The target was Maturase K from Rotaria sp. Silwood2, represented by a sequence that may cover only one domain of the protein. The site comprised the exposed edge of a β-strand, a neighbouring helix and the N-terminal loop, and the starting design was a minibinder of 81 residues. All structures and binding effects described here were computed rather than measured.

Target sequence: MSFISKLAFERYYTHIIIPNQHRIKSFYSSNLFVIDLIFTSSSIVSKFHRLETLILKNLESKYLGKILKYLTLLPHLFSLTIALVDCKSNKTTLYRQTFSLPVLKYCKLSYEECAEPESLLLIINKYITIEHMAIKNSFEFYELDALLTYVPQLRRFCGVIH

Starting binder sequence: MSEEVPLDEGLIVRVRRRRTRRGRVVYSIRLVEDRPPSNYVVVFYPDDNDPLARAWILVDDRIYELRFRIRGRPYWARLLE

Predicted complex (target, then binder):
């Protein structure tokens, strides 16, 4: 069984992350405790001035809204990958928050819908910069058509249509 | 181009190196995993004052430092105490 103790992470945070946080360009975490500590605090997130790529796996959907809100503070975040471990009931909110990220160009989202999924309703009046999108979820054709209306810069899409 | 760099206890880091259309070299660094979920953290930055790029990997309460040339292959990893 693999885990990360508080003591080991405190060494890593203090000796690796903090001294280099203004220079870090890529951050990967599959540990929810680490994600919760770093990416659910606006004061901590905002210090990653140069972060370009963020990969968060094993994430619970209840943290997602706050994390995406704070990611809007990152001026250079152009690549985001999120993999949830639980179902997602409100995908409209997920896409709305993701599309509000200011410079995002690559987006990969992996989630499963709950037993009673909501229809996708996008009302977006903003210019969307995403050029590449990969979604590991099934779409009805009308949902995909609605989604593609809001991403005019899209050059590549990967997904499943039913 | 990908290379595998062994850590101790059977852990392996896979480093991929790609060149973009504009000639930039991009590194992708992952653990080679057979069992989900994997519980680790990786941070990466190039070192502007050093020909080497650096990554630090926290896994199983161990911290490894990986160094590789920005335009070359990774050449060592060490356990940080």
């Amino acid at each position: 069984m693999s885990f990360i103790s508080k003591l080991a992470f405190e060494r890593y945070y203090t000796h690796i992350i903090i001294p280099n946080q203004h220079r870090i360009k890529s951050f990967y975490s599959s540990n929810l405790f680490v994600i919760d500590l770093i990416f659910t605090s606006s004061s901590i997130v905002s210090k990653f001035h140069r972060l370009e790529t963020l990969i968060l796996k094993n994430l619970e959907s209840k943290y997602l809204g706050k994390i995406l809100k704070y990611l809007t503070l990152l001026p250079h975040l152009f690549s985001l990958t999120i993999a949830l471990v639980d179902c997602k009931s409100n995908k409209t909110t997920l896409y709305r928050q993701t599309f509000s990220l200011p410079v995002l160009k690559y987006c990969k989202l992996s989630y499963e819908e709950c037993a009673e999924p909501e229809s996708l309703l996008l009302i977006i009046n903003k210019y969307i910069t995403i050029e590449h999108m990969a979604i590991k979820n099934s779409f009805e054709f009308y949902e995909l058509d609605a989604l593609l209306t809001y991403v005019p810069q899209l050059r590549r899409f990967c997904g499943v249509i039913h | 181009m990908s290379e595998e760099v062994p850590l101790d206890e059977g852990l392996i880091v896979r480093v991929r190196r790609r060149r973009t259309r504009r000639g930039r070299v991009v590194y992708s660094i992952r653990l080679v995993e057979d069992r989900p979920p994997s519980n680790y953290v990786v941070v990466f930055y190039p070192d502007d004052n050093d020909p080497l790029a650096r990554a630090w990997i926290l896994v199983d309460d161990r911290i490894y430092e990986l160094r590789f040339r920005i335009r070359g292959r990774p050449y060592w990893a060490r356990l940080l105490e």

Each edit was made on the incumbent, the best design up to that point, and judged against it.

## Trial 1: V42->A

Binder V42, in the fourth strand, paired with target Y28 through backbone hydrogen bonding. The predicted effect of V42->A on binding was neutral, and the starting design remained the incumbent. Alanine preserved the pairing, although binder Y45 lost its packing against target I24. The smaller side chain was probably tolerated because this position engaged the target chiefly through its main chain.

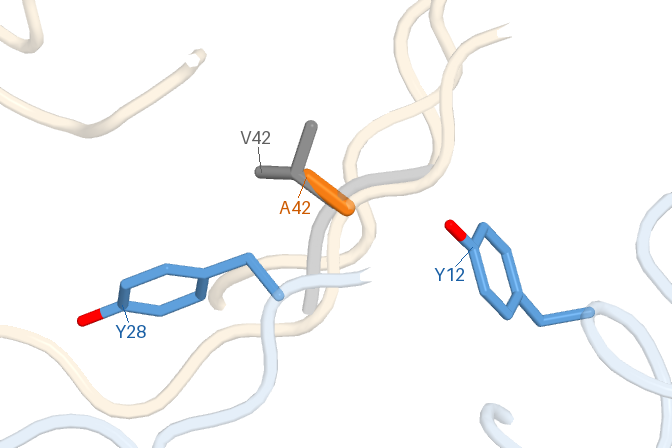
V42->A beside target Y12 and Y28, with the old side chain in gray, the new one in orange and target residues in blue. Here and below, any dashes link polar atoms that lie close in one sampled model; the text counts only contacts that most of the models share.

## Trial 2: L58->E

Binder L58, in the fifth strand, rested against target I4 in the N-terminal loop and A8, F9 and Y12 in the helix. L58->E was predicted to weaken binding greatly and was discarded. The variant could not be placed on the target with confidence, so its contacts were unknown. The likely cause was the cost of stripping water from a carboxylate in a largely nonpolar patch that offered no compensating charge.

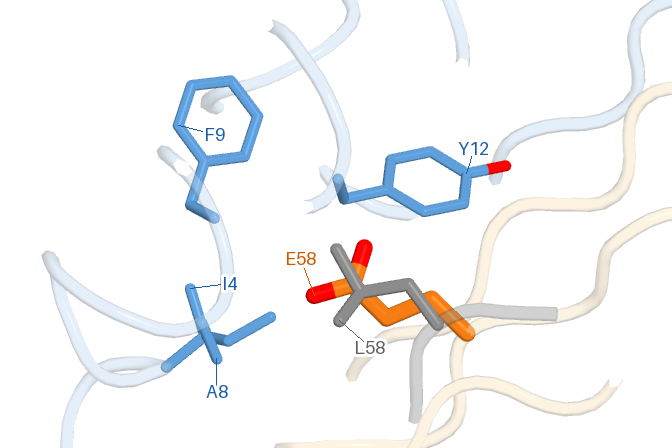
L58->E with target I4, A8, F9 and Y12.

## Trial 3: V41->L

Binder V41, in the fourth strand, lay against target Y12, F27 and V34. Incorporating V41->L left the computed affinity about the same, and the edit was not kept. Leucine still touched target Y12 and V34, gave up F27 and reached F9 and S29. The pocket appeared to accept a somewhat larger aliphatic group, exchanging some contacts for others without net benefit.

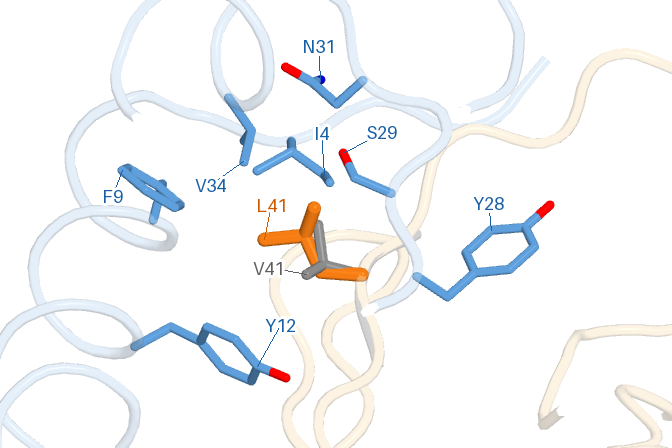
V41->L among target residues including F9, Y12, S29 and V34.

## Trial 4: L58->F

L58->F placed an aromatic ring where the binder's leucine met target I4, A8, F9 and Y12. Its modelled effect, judged against the incumbent, was neutral, so leucine stayed. Phenylalanine covered the same residues, and binder R30 gained contact with target I55. The patch seemed to have room for a bulkier hydrophobic group, though leucine apparently covered it well enough.

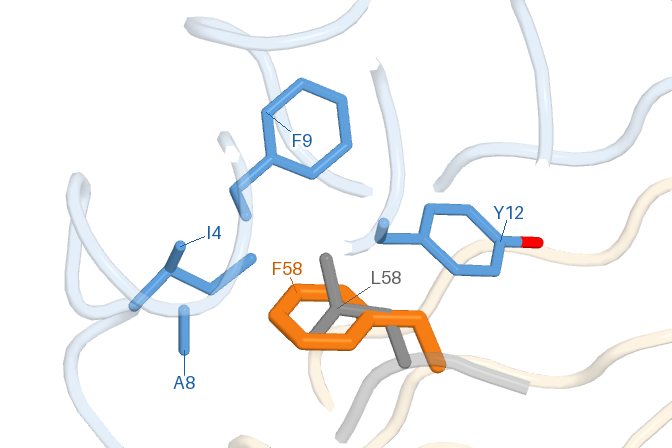
L58->F with target I4, A8, F9 and Y12.

## Trial 5: E81->A

E81, the binder's C-terminal residue, made a backbone hydrogen bond to target R11. E81->A left predicted binding essentially as it was and was not carried forward. Alanine had no persistent contact with the target. The lost bond was probably worth little, as is common at chain ends, where mobility and competition from water weaken polar interactions.

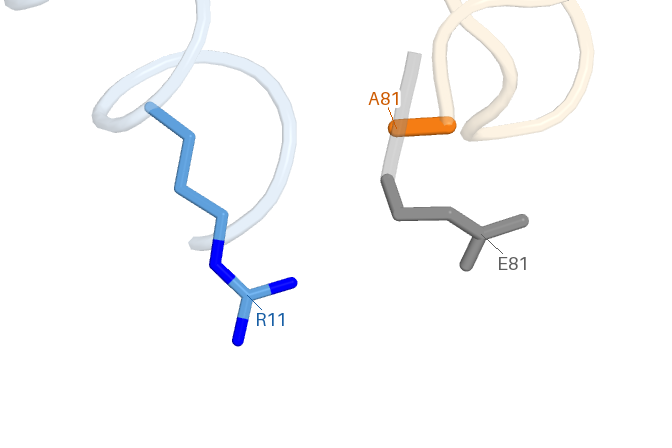
E81->A beside target R11.

## Trial 6: P37->G

Binder P37, in the loop preceding the fourth strand, only grazed target N58. Incorporating P37->G did not appreciably alter the expected affinity, and the incumbent stood. Glycine made no lasting target contact. Binder Y40 and V43 lost backbone hydrogen bonds to target S30 and Y12, respectively, and binder Y45 no longer packed against target N20. The contacts did not explain why these losses carried no evident cost.

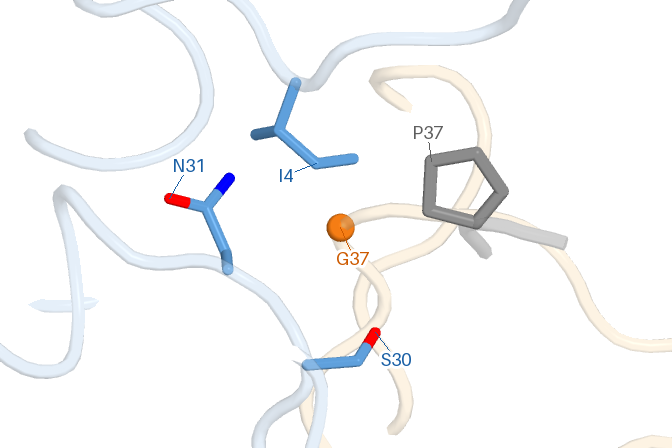
P37->G near target I4, S30 and N31, with the old binder superimposed on the new pose.

## Trial 7: N39->D

Binder N39, in the same loop, nestled among target S2, F3, I4 and N31, hydrogen bonding to N31 and to the backbone of S2. The predicted effect of N39->D on binding was an improvement, and this variant became the incumbent.

Aspartate kept the packing against target F3, I4 and N31 and the bond to N31, while its main chain paired with that of S2. It added hydrogen bonds to target S30 and to the backbones of I4 and N31. Elsewhere, binder W56 reached target N20, binder S38 lost its backbone bond to target S30, and binder Y45 left target I24. A carboxylate accepts hydrogen bonds through both oxygens, so it probably suited this cluster of donors better than the amide had.

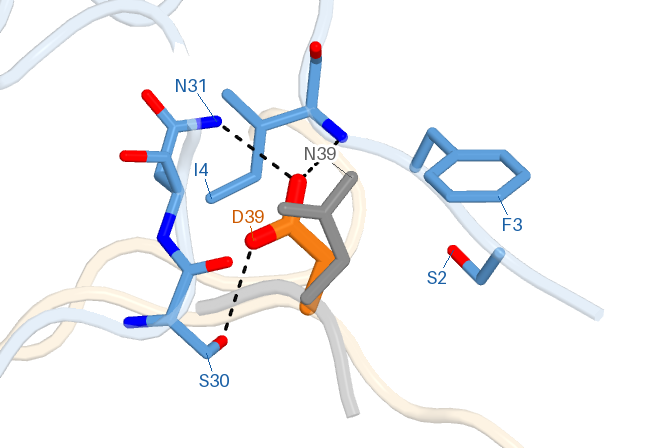
N39->D with target S2, F3, I4, S30 and N31.

## Trial 8: L58->I

L58->I moved the branch point of the binder side chain that contacted target I4, A8, F9 and Y12. The edit weakened modelled binding and was rejected. Isoleucine touched only target I4 and Y12, and the binder shifted on the target. Binder D39 lost its packing against target F3 and its bonds to the S2 and I4 backbones, while gaining contact with Y12; binder S38 gained backbone bonding to target S30. Given the results with phenylalanine and glutamate, the position appeared to need both nonpolar character and a reach that β-branched isoleucine lacked.

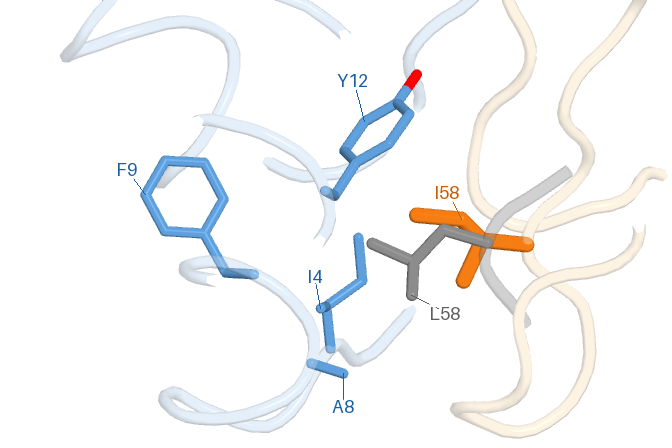
L58->I with target I4, A8, F9 and Y12.

## Trial 9: L31->P

Binder L31, in the third strand, had no stable contact with the target. Incorporating L31->P reduced the predicted affinity, and leucine was retained. Proline touched target Y28, but binder D39 lost its main-chain pairing with target S2. Proline lacks an amide hydrogen and fits poorly within most strands, so distortion of the binder's sheet plausibly outweighed the new contact.

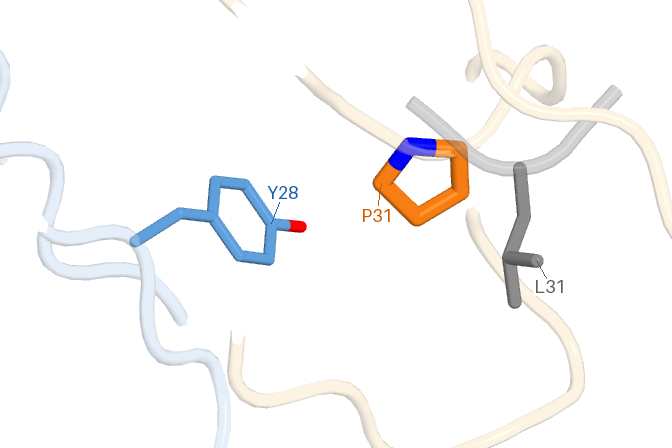
L31->P beside target Y28.

## Trial 10: Y40->V

Binder Y40, just before the fourth strand, leaned on target Y28 and hydrogen bonded through its backbone to target S30. The computed effect of Y40->V was a reduction in binding, and the edit was dropped. Valine retained those contacts, but neighbouring binder D39 lost its bond to the backbone of target N31. A short, β-branched side chain may have covered target Y28 less fully or altered the loop geometry that positioned the aspartate.

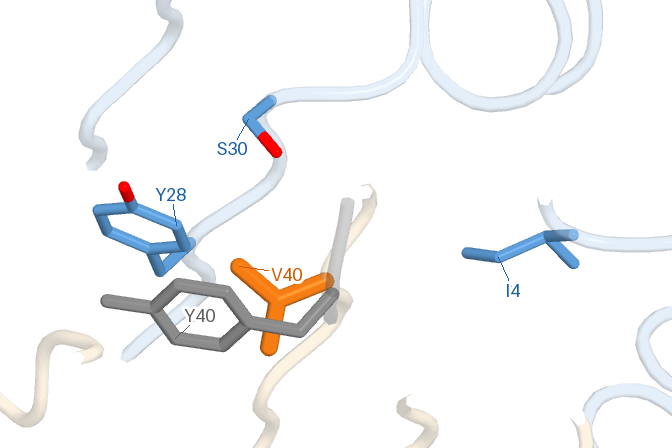
Y40->V with target I4, Y28 and S30.

## Trial 11: R30->Q

Binder R30, in the third strand, also packed against target Y28. R30->Q was predicted to weaken binding, so the incumbent was unchanged. Glutamine lost that packing and merely brushed target I55, while binder V26 gained contact with target F78. Arginine's long chain and flat, cationic tip suit an aromatic partner, and this probably mattered more than any relief of repulsion from nearby target K57.

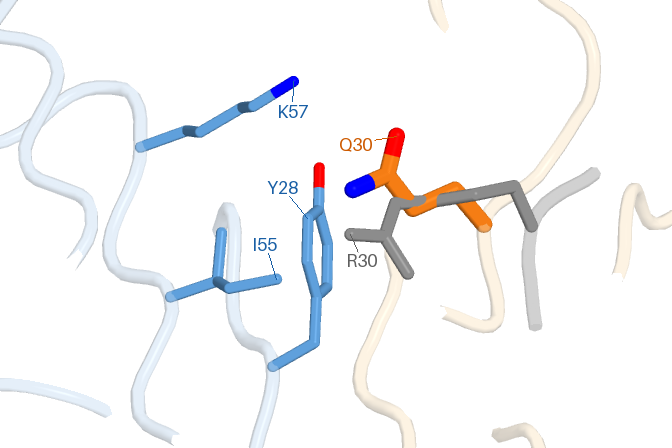
R30->Q with target Y28, I55 and K57.

## Trial 12: Y40->K

Y40->K put a flexible, charged side chain in place of the binder tyrosine that touched target Y28 and S30. Incorporating it made little difference to the modelled affinity, and tyrosine stayed. Lysine preserved both the packing and the backbone bonds. Small changes occurred elsewhere: binder V41, V42 and Y45 gained interactions with target Y12, Y28 and N20, respectively, whereas binder W56 left target N20 and binder I63 left target I16. Taken with the valine result, this suggested that a ring was dispensable here if the side chain was long and unbranched at the β-carbon.

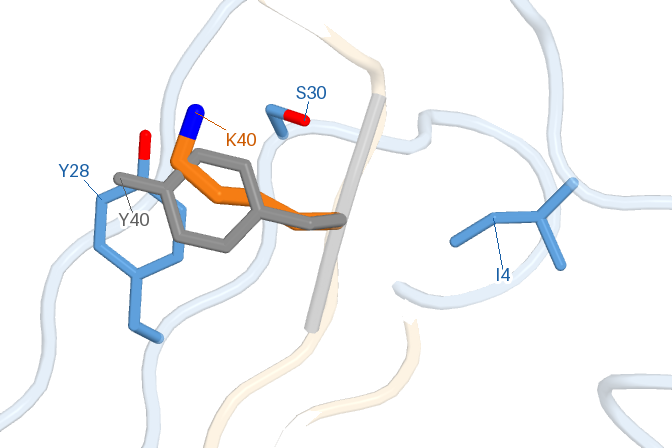
Y40->K with target I4, Y28 and S30.

## Trial 13: P37->T

In the incumbent, binder P37 made only glancing contact with target M1 and S2. The expected effect of P37->T on binding was a reduction, and the edit was not adopted. Threonine lightly touched target S2 and F3, while binder D39 lost its packing against F3 and its bonds to the S2 and I4 backbones. Threonine may have favoured a loop shape that displaced the aspartate. Glycine had been tolerated, perhaps because it adopts shapes that threonine cannot, although it was tested before D39 was present.

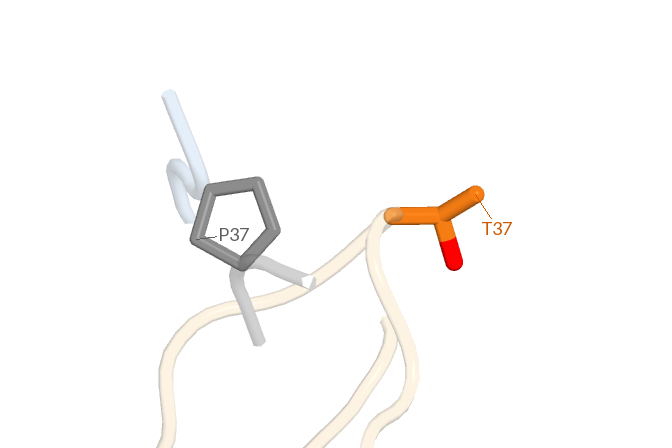
P37->T with the old binder superimposed on the new pose and no target residue near enough to be drawn.

## Trial 14: A53->W

Binder A53 lay in the loop before the fifth strand and made no sustained contact with the target. A53->W strengthened predicted binding, and the design carrying both this edit and N39->D became the incumbent. Tryptophan made no sustained target contact either, so the contacts did not account for the gain. An effect on the binder's own packing or loop conformation was possible but remained conjecture.

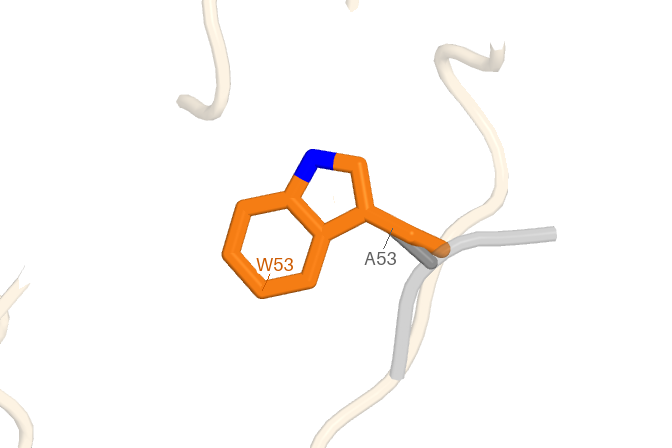
A53->W, with no target residue near enough to be drawn.

## Trial 15: V41->T

Binder V41 now sat against target F9, Y12, F27 and S29. Incorporating V41->T lowered the computed affinity, and valine was kept. Threonine held the same neighbours and added a hydrogen bond to target S29. Binder Y45 gained contacts with target N20 and I24, but binder V43 and W56 lost packing against target Y12 and N20, respectively. Because leucine had been tolerated and threonine resembles valine in shape, polarity was the likely problem: burying a hydroxyl among aromatic rings may have cost more than the new bond returned.

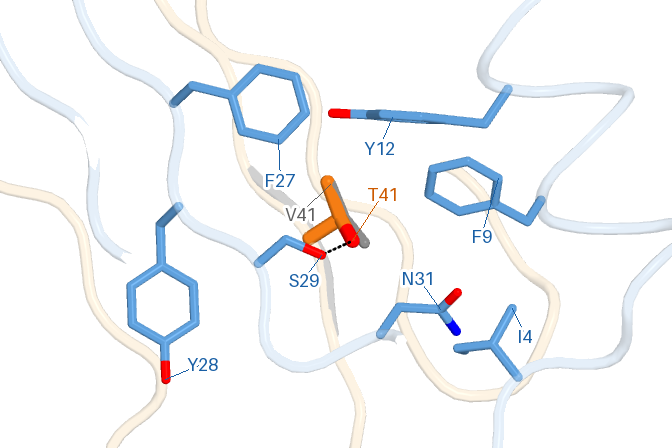
V41->T among target residues including F9, Y12, F27 and S29.

## Trial 16: W56->F

Binder W56, in the fifth strand, spanned Y12, I16 and N20 on the target helix and made a backbone hydrogen bond to Y12. The predicted effect of W56->F, judged against the incumbent, was a reduction in binding, and tryptophan was retained. Phenylalanine kept the interactions with target Y12 and I16 but fell short of N20, which binder Y45 engaged instead. Binder V26 also reached target F78, and binder R30 was no longer close to target K57. These changes apparently did not make up for losing the indole's broader coverage of the helix.

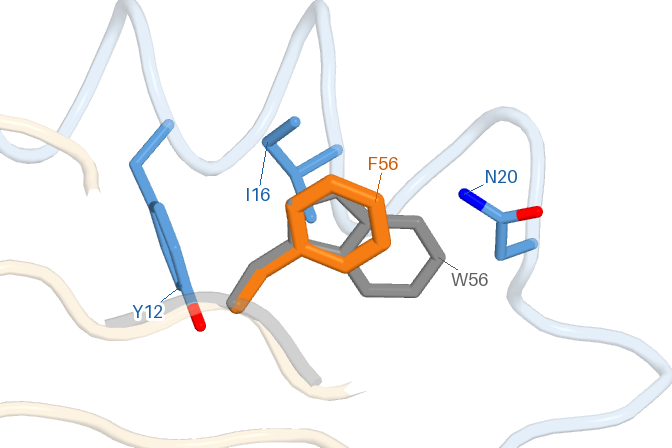
W56->F with target Y12, I16 and N20.

## The final design

The best design carried N39->D and A53->W and was predicted to bind far better than the starting design, with a confidently modelled interface.

Final binder sequence: MSEEVPLDEGLIVRVRRRRTRRGRVVYSIRLVEDRPPSDYVVVFYPDDNDPLWRAWILVDDRIYELRFRIRGRPYWARLLE

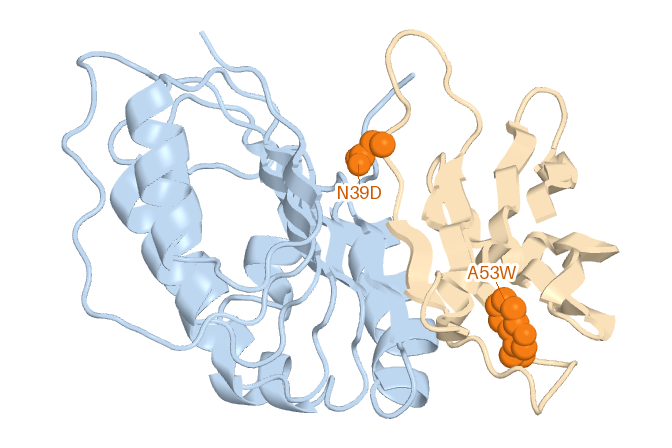
The final complex, with the target in pale blue, the binder in pale orange and the side chains introduced by N39->D and A53->W as orange spheres.

## What the predictions favoured

The predictions favoured a binder that paired its backbone with the target's strand edge and laid nonpolar side chains against the adjacent helix. Binder residues 40, 42 and 44 supplied the pairing, with target S30, Y28, S26 and K25. Binder position 58 was best served by leucine or phenylalanine against target I4, A8, F9 and Y12, position 41 by valine or leucine beside target Y12, and position 56 by tryptophan along the helix.

Aspartate was preferred at binder position 39, where it gathered hydrogen bonds from the target's N-terminal loop, S30 and N31. Target Y28 favoured long partners, namely arginine at binder position 30 and tyrosine or lysine at position 40. Tryptophan at binder position 53 helped for reasons that remained unclear, and positions 42 and 81 tolerated alanine.

The changes to avoid, according to the predictions, were charged or polar groups in the hydrophobic patch, smaller side chains at binder positions 30 and 56, and proline within the third strand. The β-branched replacements tried at binder positions 37, 40 and 58 were also disfavoured, and each was accompanied by a loss of hydrogen bonding at binder D39.